User: Which surface of the bacterial beta-barrel protein YwiB does this nanobody cover?

Target: MIKKKKVIISITDRHGIDGVSQSAEMTTVGTLSGSGDNYCLEYREQDEEMKNSVTTLRVENKRRVLVTRKGDYPTQLVIEKDRRHNCHYSTPAGEMIMGVFAREITSRMTPGGGELKMNFTIDFNSGMVSVNEMKITVREA

Starting nanobody: QLQLVESGGGLVQAGGSMRLSCAASRNFGYPAMGWHRQAPGKQRELVAKIIDDVPLSADSVKGRFTISRDNTKNTVYLQMNSLKVEDTAVYYCAAENFFNGVKYWGQGTQVTVSS

In silico complex, binder last:
């Protein structure tokens, strides 16, 4: 069994559509298992509508991040460097399909914590493209 | 500072219709807007969400409620048809991103459905 360590996870994202950008920040307690090129972050969603949901970010070979949400509204996103994936996003109000493509994934993760940064785009049926930068910082609790 | 202001609530007979509006104080580039409701003694629940131009509705209101968006007015609408007494609640407008949930809430507007 892979040893899980209690950590503090800080997520900062910046996203923009048509030249208008916004940023958001969240901090929560979760777990880290693994380190280096292959690791997994897990945390419980804080949003009331998603309070039964657990999100897992599995980082593979510094190139691919599998975002899995388990609970009432399961979702799986594949964020992979230089490869576009059709992913579905599930909410209490329904489900949609969007394209996800990562331009860059940068990861430095030790057993004591580290950083994951992703630059990726999300495309929609209308042709709209959201440009996203996500930074995840992990430190021991 | 972004503000979300709901309007259009009030008293309506069962079977009737009502349209809620939510005006944002400025264009802020959030990909998703939604409507949530909270009935007395219950937890707040998502009713409908619009991502880009794709409307989604919760199963409990599917076919009766329609969300729409007018980006030229920074306004999101909730058209509610075939209203039932159980739709009685305070309705809140929300702005969301994909990973961190709702970032901005409106103050809410009361909808009361009488039999």
């Amino acid at each position: 069994m892979i040893k899980k360590k209690k950590v503090i996870i800080s997520i900062t994202d910046r996203h923009g559509i048509d030249g208008v950008s916004q940023s958001a920040e969240m901090t929560t307690v979760g777990t880290l298992s693994g380190s280096g090129d292959n690791y997994c972050l897990e945390y419980r969603e804080q949003d009331e509508e998603m309070k039964n949901s657990v999100t897992t970010l599995r980082v593979e070979n510094k190139r691919r991040v599998l975002v899995t949400r388990k609970g009432d509204y399961p979702t799986q996103l594949v964020i992979e460097k230089d490869r576009r994936h059709n992913c579905h996003y599930s909410t209490p109000a329904g489900e949609m399909i969007m394209g996800v493509f990562a331009r860059e994934i940068t990861s430095r993760m030790t057993p004591g914590g580290g950083e994951l940064k992703m630059n990726f785009t999300i495309d929609f049926n209308s042709g709209m493209v959201s440009v996203n930068e996500m930074k995840i910082t992990v430190r021991e609790a | 500072q972004l503000q979300l202001v709901e309007s259009g609530g009030g008293l309506v007979q069962a079977g009737g219709s009502m349209r809620l509006s939510c005006a944002a104080s400025r264009n802020f580039g959030y990909p998703a807007m939604g409507w949530h409701r909270q009935a007395p003694g219950k937890q707040r629940e998502l009713v409908a969400k619009i991502i880009d131009d794709v409307p989604l509705s919760a199963d409990s209101v599917k076919g009766r409620f329609t969300i729409s968006r007018d980006n030229t007015k920074n306004t999101v609408y909730l058209q509610m048809n075939s209203l039932k007494v159980e739709d009685t609640a305070v309705y809140y407008c929300a702005a969301e991103n994909f990973f961190n949930g709702v970032k901005y809430w409106g103050q809410g507007t009361q909808v009361t459905v009488s039999s």

Expert: It covers a stretch of strands and adjoining loops, where aromatic and aliphatic side chains lie among polar and acidic ones. All structures and outcomes here are computed, and no experiment supports them. Numbering runs sequentially along each chain rather than following an antibody scheme.

User: What does R26N/I51L/N100L do?

Expert: The predicted effect is positive, and this mutant becomes the running best. In CDR3, N100 only grazes the target, whereas leucine packs against target I11 and A24, plausibly a better match for these nonpolar side chains. In CDR2, L51 keeps target Y89 and M96 but loses F124, while CDR1 position 26 gives up a faint contact. No single substitution can take the credit.

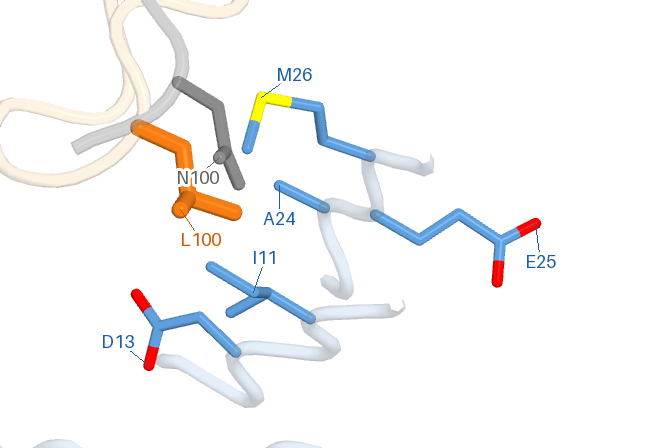
N100L near target I11, A24 and M26, with the old side chain gray, the new one orange and target residues blue. Only one of the repeated predictions is pictured each time, with dashes for its possible hydrogen bonds; some don't hold up in repeat predictions, and the text doesn't count them.

User: How about P31V/N97R/F98W?

Expert: It underperforms in silico. CDR3's R97 forms a salt bridge with target D13, but V31 in CDR1 loses proline's contact with target F124. W98 trades target Y89 and M98 for L77 and I122, so the larger ring may fit differently.

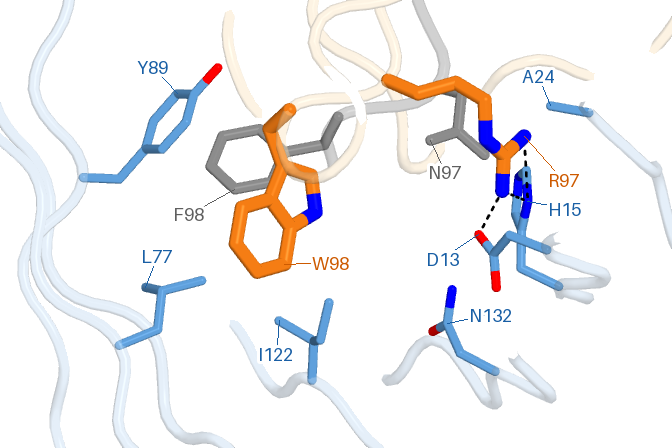
F98W and N97R with target D13, L77, Y89 and I122.

User: And N97S/F98W/L100N?

Expert: The predicted effect is negative. S97 preserves a hydrogen bond to target D13, and W98 gains one to target N132. Restoring N100 adds another to D13 but sacrifices packing against target I11 and A24, and binder D52 loses its bond to target S126. The new polar contacts apparently fail to compensate.

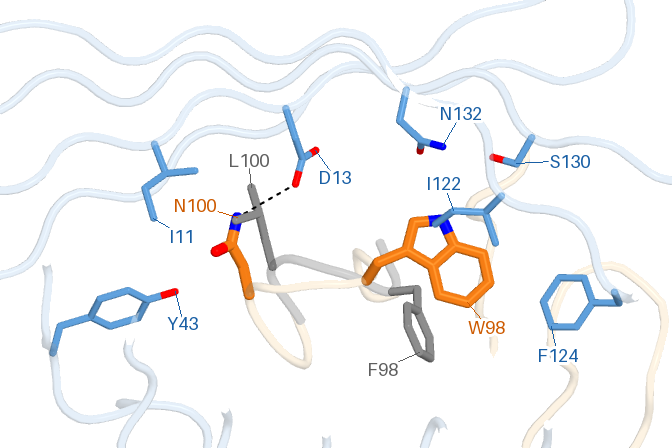
F98W and L100N with target I11, D13, F124 and N132.

User: What happens with L56Y?

Expert: It outperforms the running best in silico and is carried forward. This CDR2 leucine scarcely reaches the target loop at P92 and A93. Tyrosine lies against both, plus T91, and hydrogen-bonds to target E49. Its longer, flatter side chain probably covers the loop better.

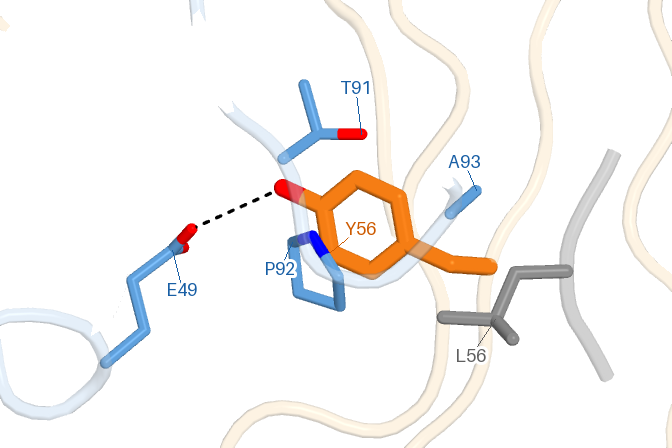
L56Y beside target E49, T91, P92 and A93.

User: What about G29E/N97D/Y104V?

Expert: The predicted effect is positive, so all three join the running best. CDR1's E29 settles against target M128, which glycine only brushes, and binder D52 engages target N125 and S126 more fully. Yet D97 puts a negative charge beside target D13, and CDR3's V104 loses tyrosine's hydrogen bonds to the target backbone. The contacts do not readily explain the gain.

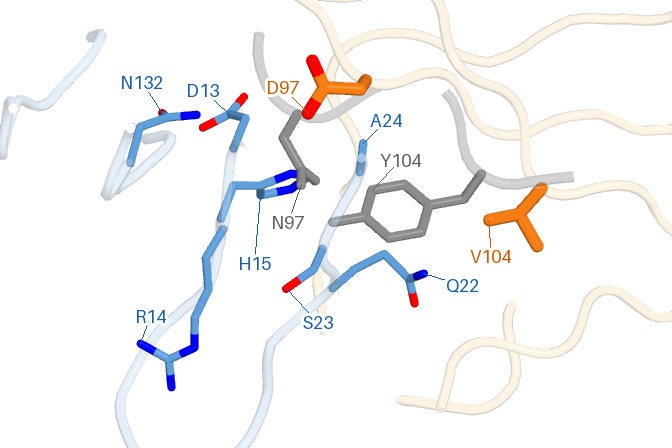
N97D and Y104V with target D13, Q22, S23 and A24.

User: How does E29I/D52I/V102R fare?

Expert: It underperforms by a wide margin in silico. CDR2's D52 hydrogen-bonds to the backbone of target N125 and S126 and to the serine's hydroxyl. Isoleucine contacts target F124 and M128 but cannot make those bonds, a likely cost. Meanwhile, I29 loses target M128, and CDR3 position 102 moves from target A24 to M26.

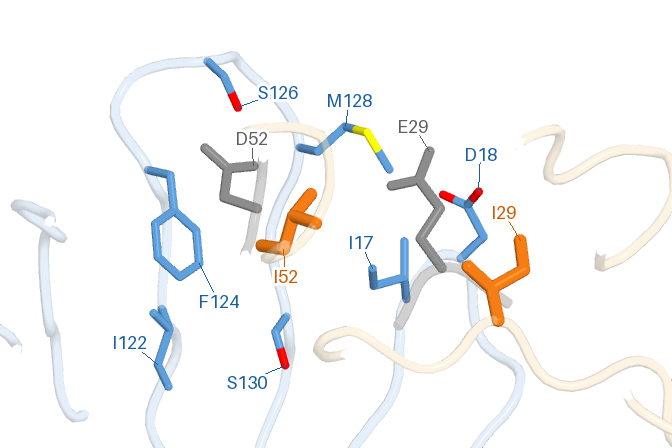
D52I and E29I with target I17, F124, S126 and M128.

User: And L51Q/D52S/F99I?

Expert: The predicted effect is strongly negative. No reliable binding arrangement emerges, so the new contacts are unknown. The substitutions alter L51's nonpolar side chain, D52's hydrogen-bonding group and CDR3's F99, whose ring sits among target L77, F120, I122 and M134. Any of them could be responsible.

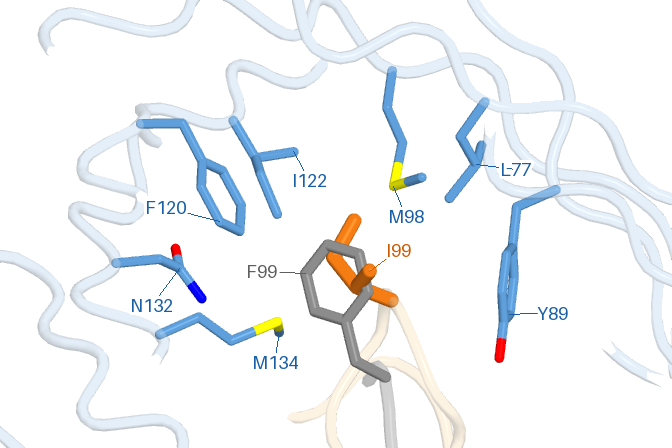
F99I with target L77, F120, I122 and M134.

User: What does F28I/L51F/D97H give?

Expert: The prediction is essentially unchanged, and the running best stays. F51 adds target M98 and F124, and H97 replaces the like-charge pairing at target D13 with a hydrogen bond. However, CDR1's I28 loses the ring's contacts with target H15, G16 and V20. Gains and losses may cancel.

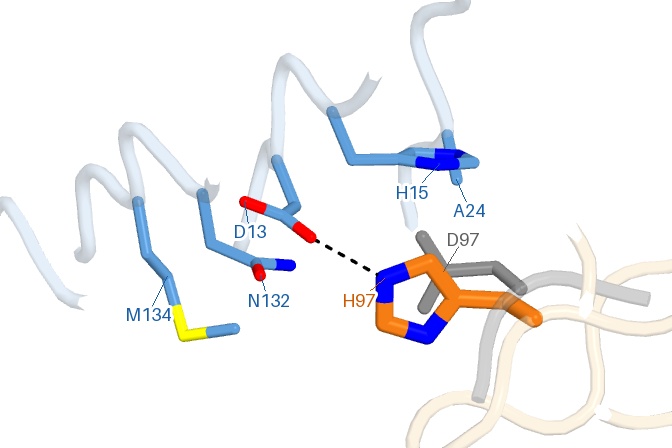
D97H beside target D13, H15 and A24.

User: How about D52L/F98V/V102P?

Expert: This mutant underperforms in silico, and the binder shifts. L52 exchanges its loop hydrogen bonds for nonpolar contacts that include target I17 and V129. The smaller V98 loses target M98, and P102 leaves target A24. Extra hydrophobic contact at 52 seems insufficient to cover these losses.

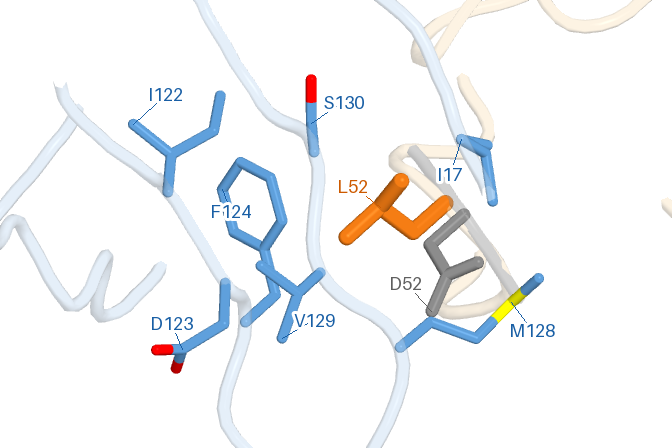
D52L near target I17, F124, M128 and V129, with the old binder laid onto the new pose.

User: What does P31Y do?

Expert: Its predicted effect is negative. Proline rests against target F124 and M128, whereas tyrosine contacts target Q22 and hydrogen-bonds to H15. Binder F28 also loses target H15 and G16. This lone substitution suggests that compact proline arranges CDR1 better.

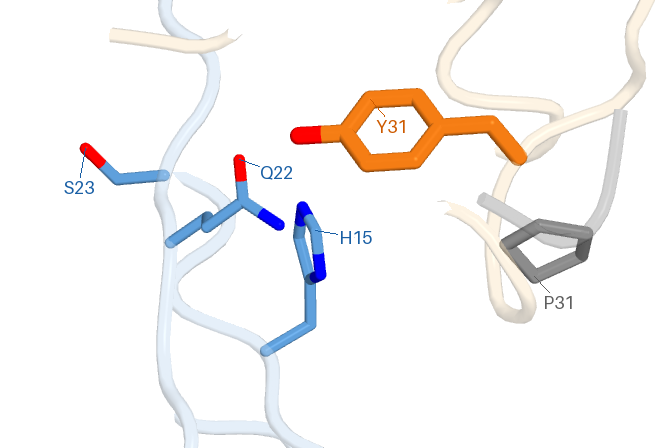
P31Y near target H15 and Q22, with the old binder laid onto the new pose.

User: And D52R/Y56H/G101H?

Expert: In silico, it underperforms severely. R52 bonds to the backbone of target F124 in place of N125 and S126, and H56 keeps target A93 but loses P92. CDR3's H101 gains hydrogen bonds to target R69 and Y89, which apparently cannot offset the reduced hold on both target loops.

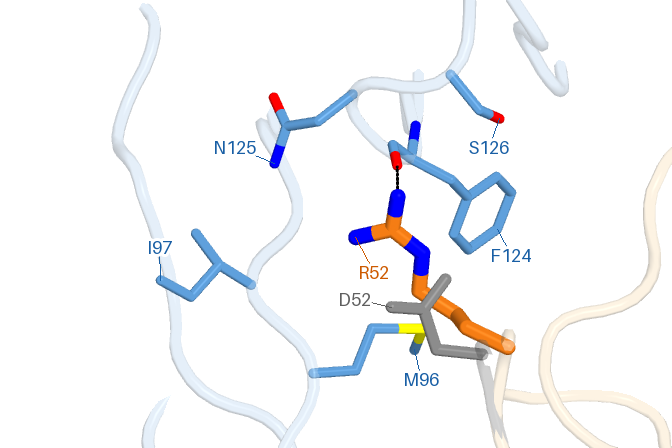
D52R near target M96, F124, N125 and S126, with the old binder laid onto the new pose.

User: What happens with Y30M?

Expert: The predicted effect is neutral, and tyrosine stays. Methionine largely gives up this CDR1 position's packing against target H15 and Q22, but binder L2 and F28 pick up contacts with Q22, perhaps compensating.

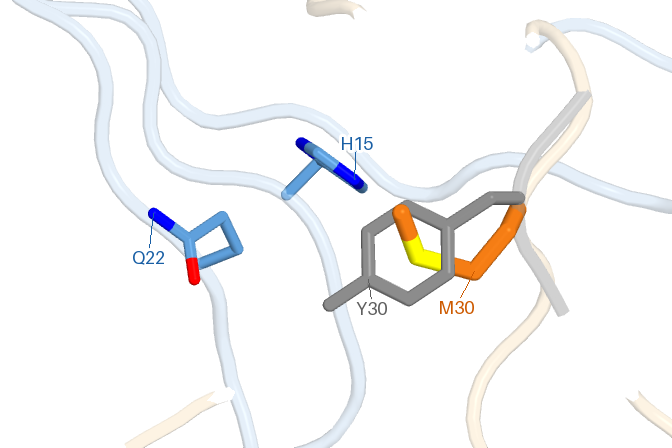
Y30M beside target H15 and Q22.

User: How does Y56R/D97P/L100R fare?

Expert: It underperforms greatly in silico. The binder shifts, and neither R56 nor P97 holds a steady contact. R100 forms a salt bridge with target E45 but abandons I11 and A24, while the bridge from binder K49 to target E49 disappears. Proline may also distort CDR3.

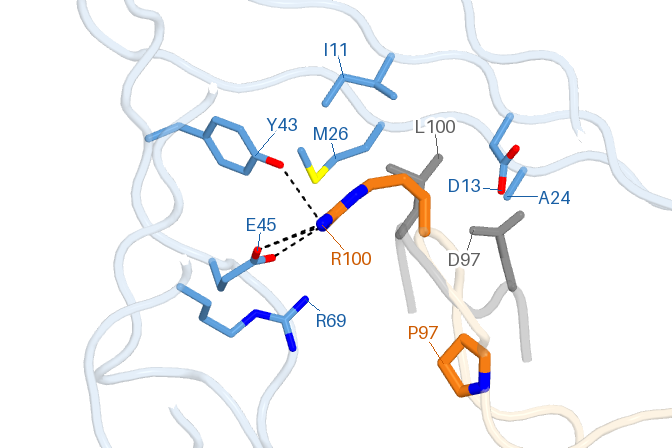
L100R and D97P with target D13, M26, Y43 and E45.

User: What about L100R/G101Y/V102D?

Expert: The predicted effect is negative. Y101 takes over much of leucine's patch on target I11, A24 and M26, and D102 still meets A24. R100, however, lies against target M50 and near target R69, where like charges may repel.

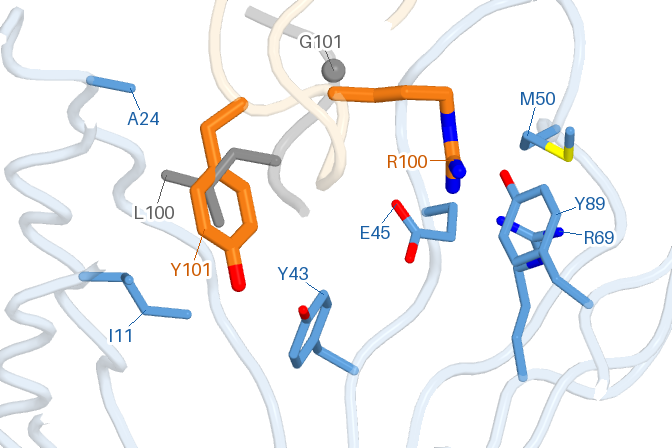
L100R and G101Y with target I11, A24, M50 and R69.

User: And L51F/D97Y/F98I?

Expert: Here the predicted effect is strongly negative. F51 retains target Y89 and M96, Y97 moves from target D13 toward S23, and I98 loses target M98 and I122 while gaining F124. Since F51 also appears in a neutral mutant, the CDR3 substitutions are the likelier cause, though neither is isolated.

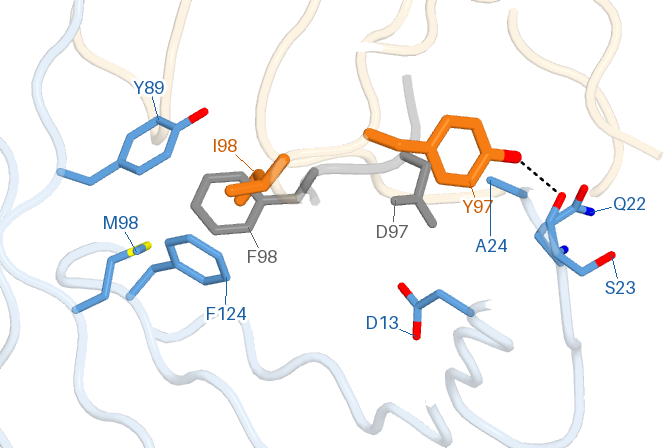
D97Y and F98I with target D13, S23, Y89 and M98.

User: What does L51N/Y56E/V104Y give?

Expert: It underperforms heavily in silico, with a displaced pose. N51 bonds to the backbone of target A93 but loses Y89, and E56 lets go of target P92 and A93. The restored Y104 only skims the surface. Polar replacements in CDR2 probably suit this largely nonpolar patch poorly.

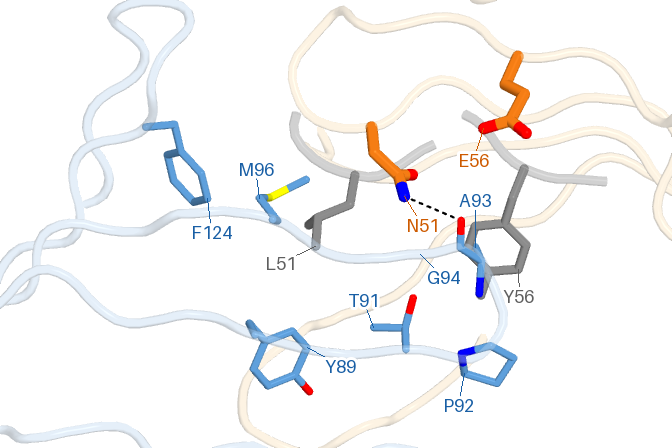
L51N and Y56E with target Y89, P92, A93 and M96.

User: How about D97G?

Expert: The predicted effect is negative. Glycine removes the like-charge pairing with target D13 and makes a backbone hydrogen bond to target S130, but loses packing against D13 and A24. That packing, or a less flexible backbone, may matter more than relieving repulsion.

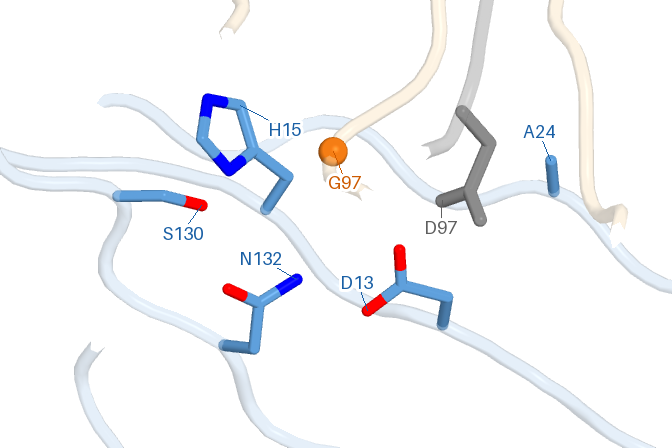
D97G with target D13, A24 and S130.

User: What happens with P31L/D53E/V54T?

Expert: It underperforms sharply in silico, and the binder moves. L31 loses target F124 and M128. In CDR2, E53 gains packing against target S126, but T54 leaves target M96. Losing both nonpolar contacts plausibly unsettles the interface.

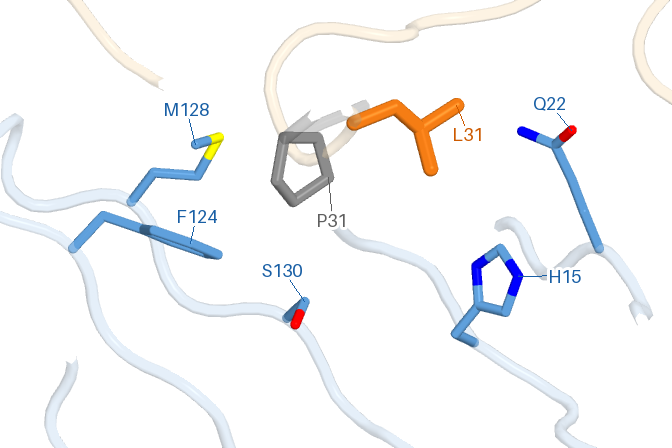
P31L with target H15, Q22, F124 and M128.

User: Which design is best overall?

Expert: The one carrying R26N/G29E/I51L/L56Y/N97D/N100L/Y104V. It far outperforms the start in silico, and its interface is predicted with confidence.

Its sequence: QLQLVESGGGLVQAGGSMRLSCAASNNFEYPAMGWHRQAPGKQRELVAKILDDVPYSADSVKGRFTISRDNTKNTVYLQMNSLKVEDTAVYYCAAEDFFLGVKVWGQGTQVTVSS

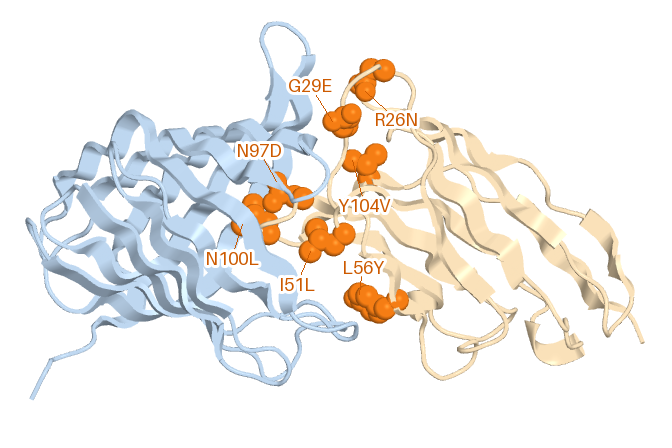
The final complex, with the target pale blue, the binder pale orange and side chains that differ from the start as orange spheres.

User: What does this target want from a binder?

Expert: The predictions favor a hydrophobic CDR3 lying across the strands: F98 against target Y89, M98 and I122, F99 among target L77, F120 and M134, and L100 over target I11, A24 and M26. In CDR2, they favor nonpolar residues at 51 and 54 against target M96, aspartate at 52 bonding to target N125 and S126, and tyrosine at 56 covering target P92 and A93. Binder K49 and K103 add salt bridges to target E49 and D47, respectively.

Single substitutions give the clearest evidence: tyrosine over leucine at 56, proline over tyrosine at 31, and aspartate over glycine at 97, while position 30 tolerates methionine. The combined mutants argue less directly against replacing D52, resizing F98 or F99, making 51 or 100 polar, or putting a charge at 56. Across these predictions, a new hydrogen bond or salt bridge seldom pays for the loss of established packing.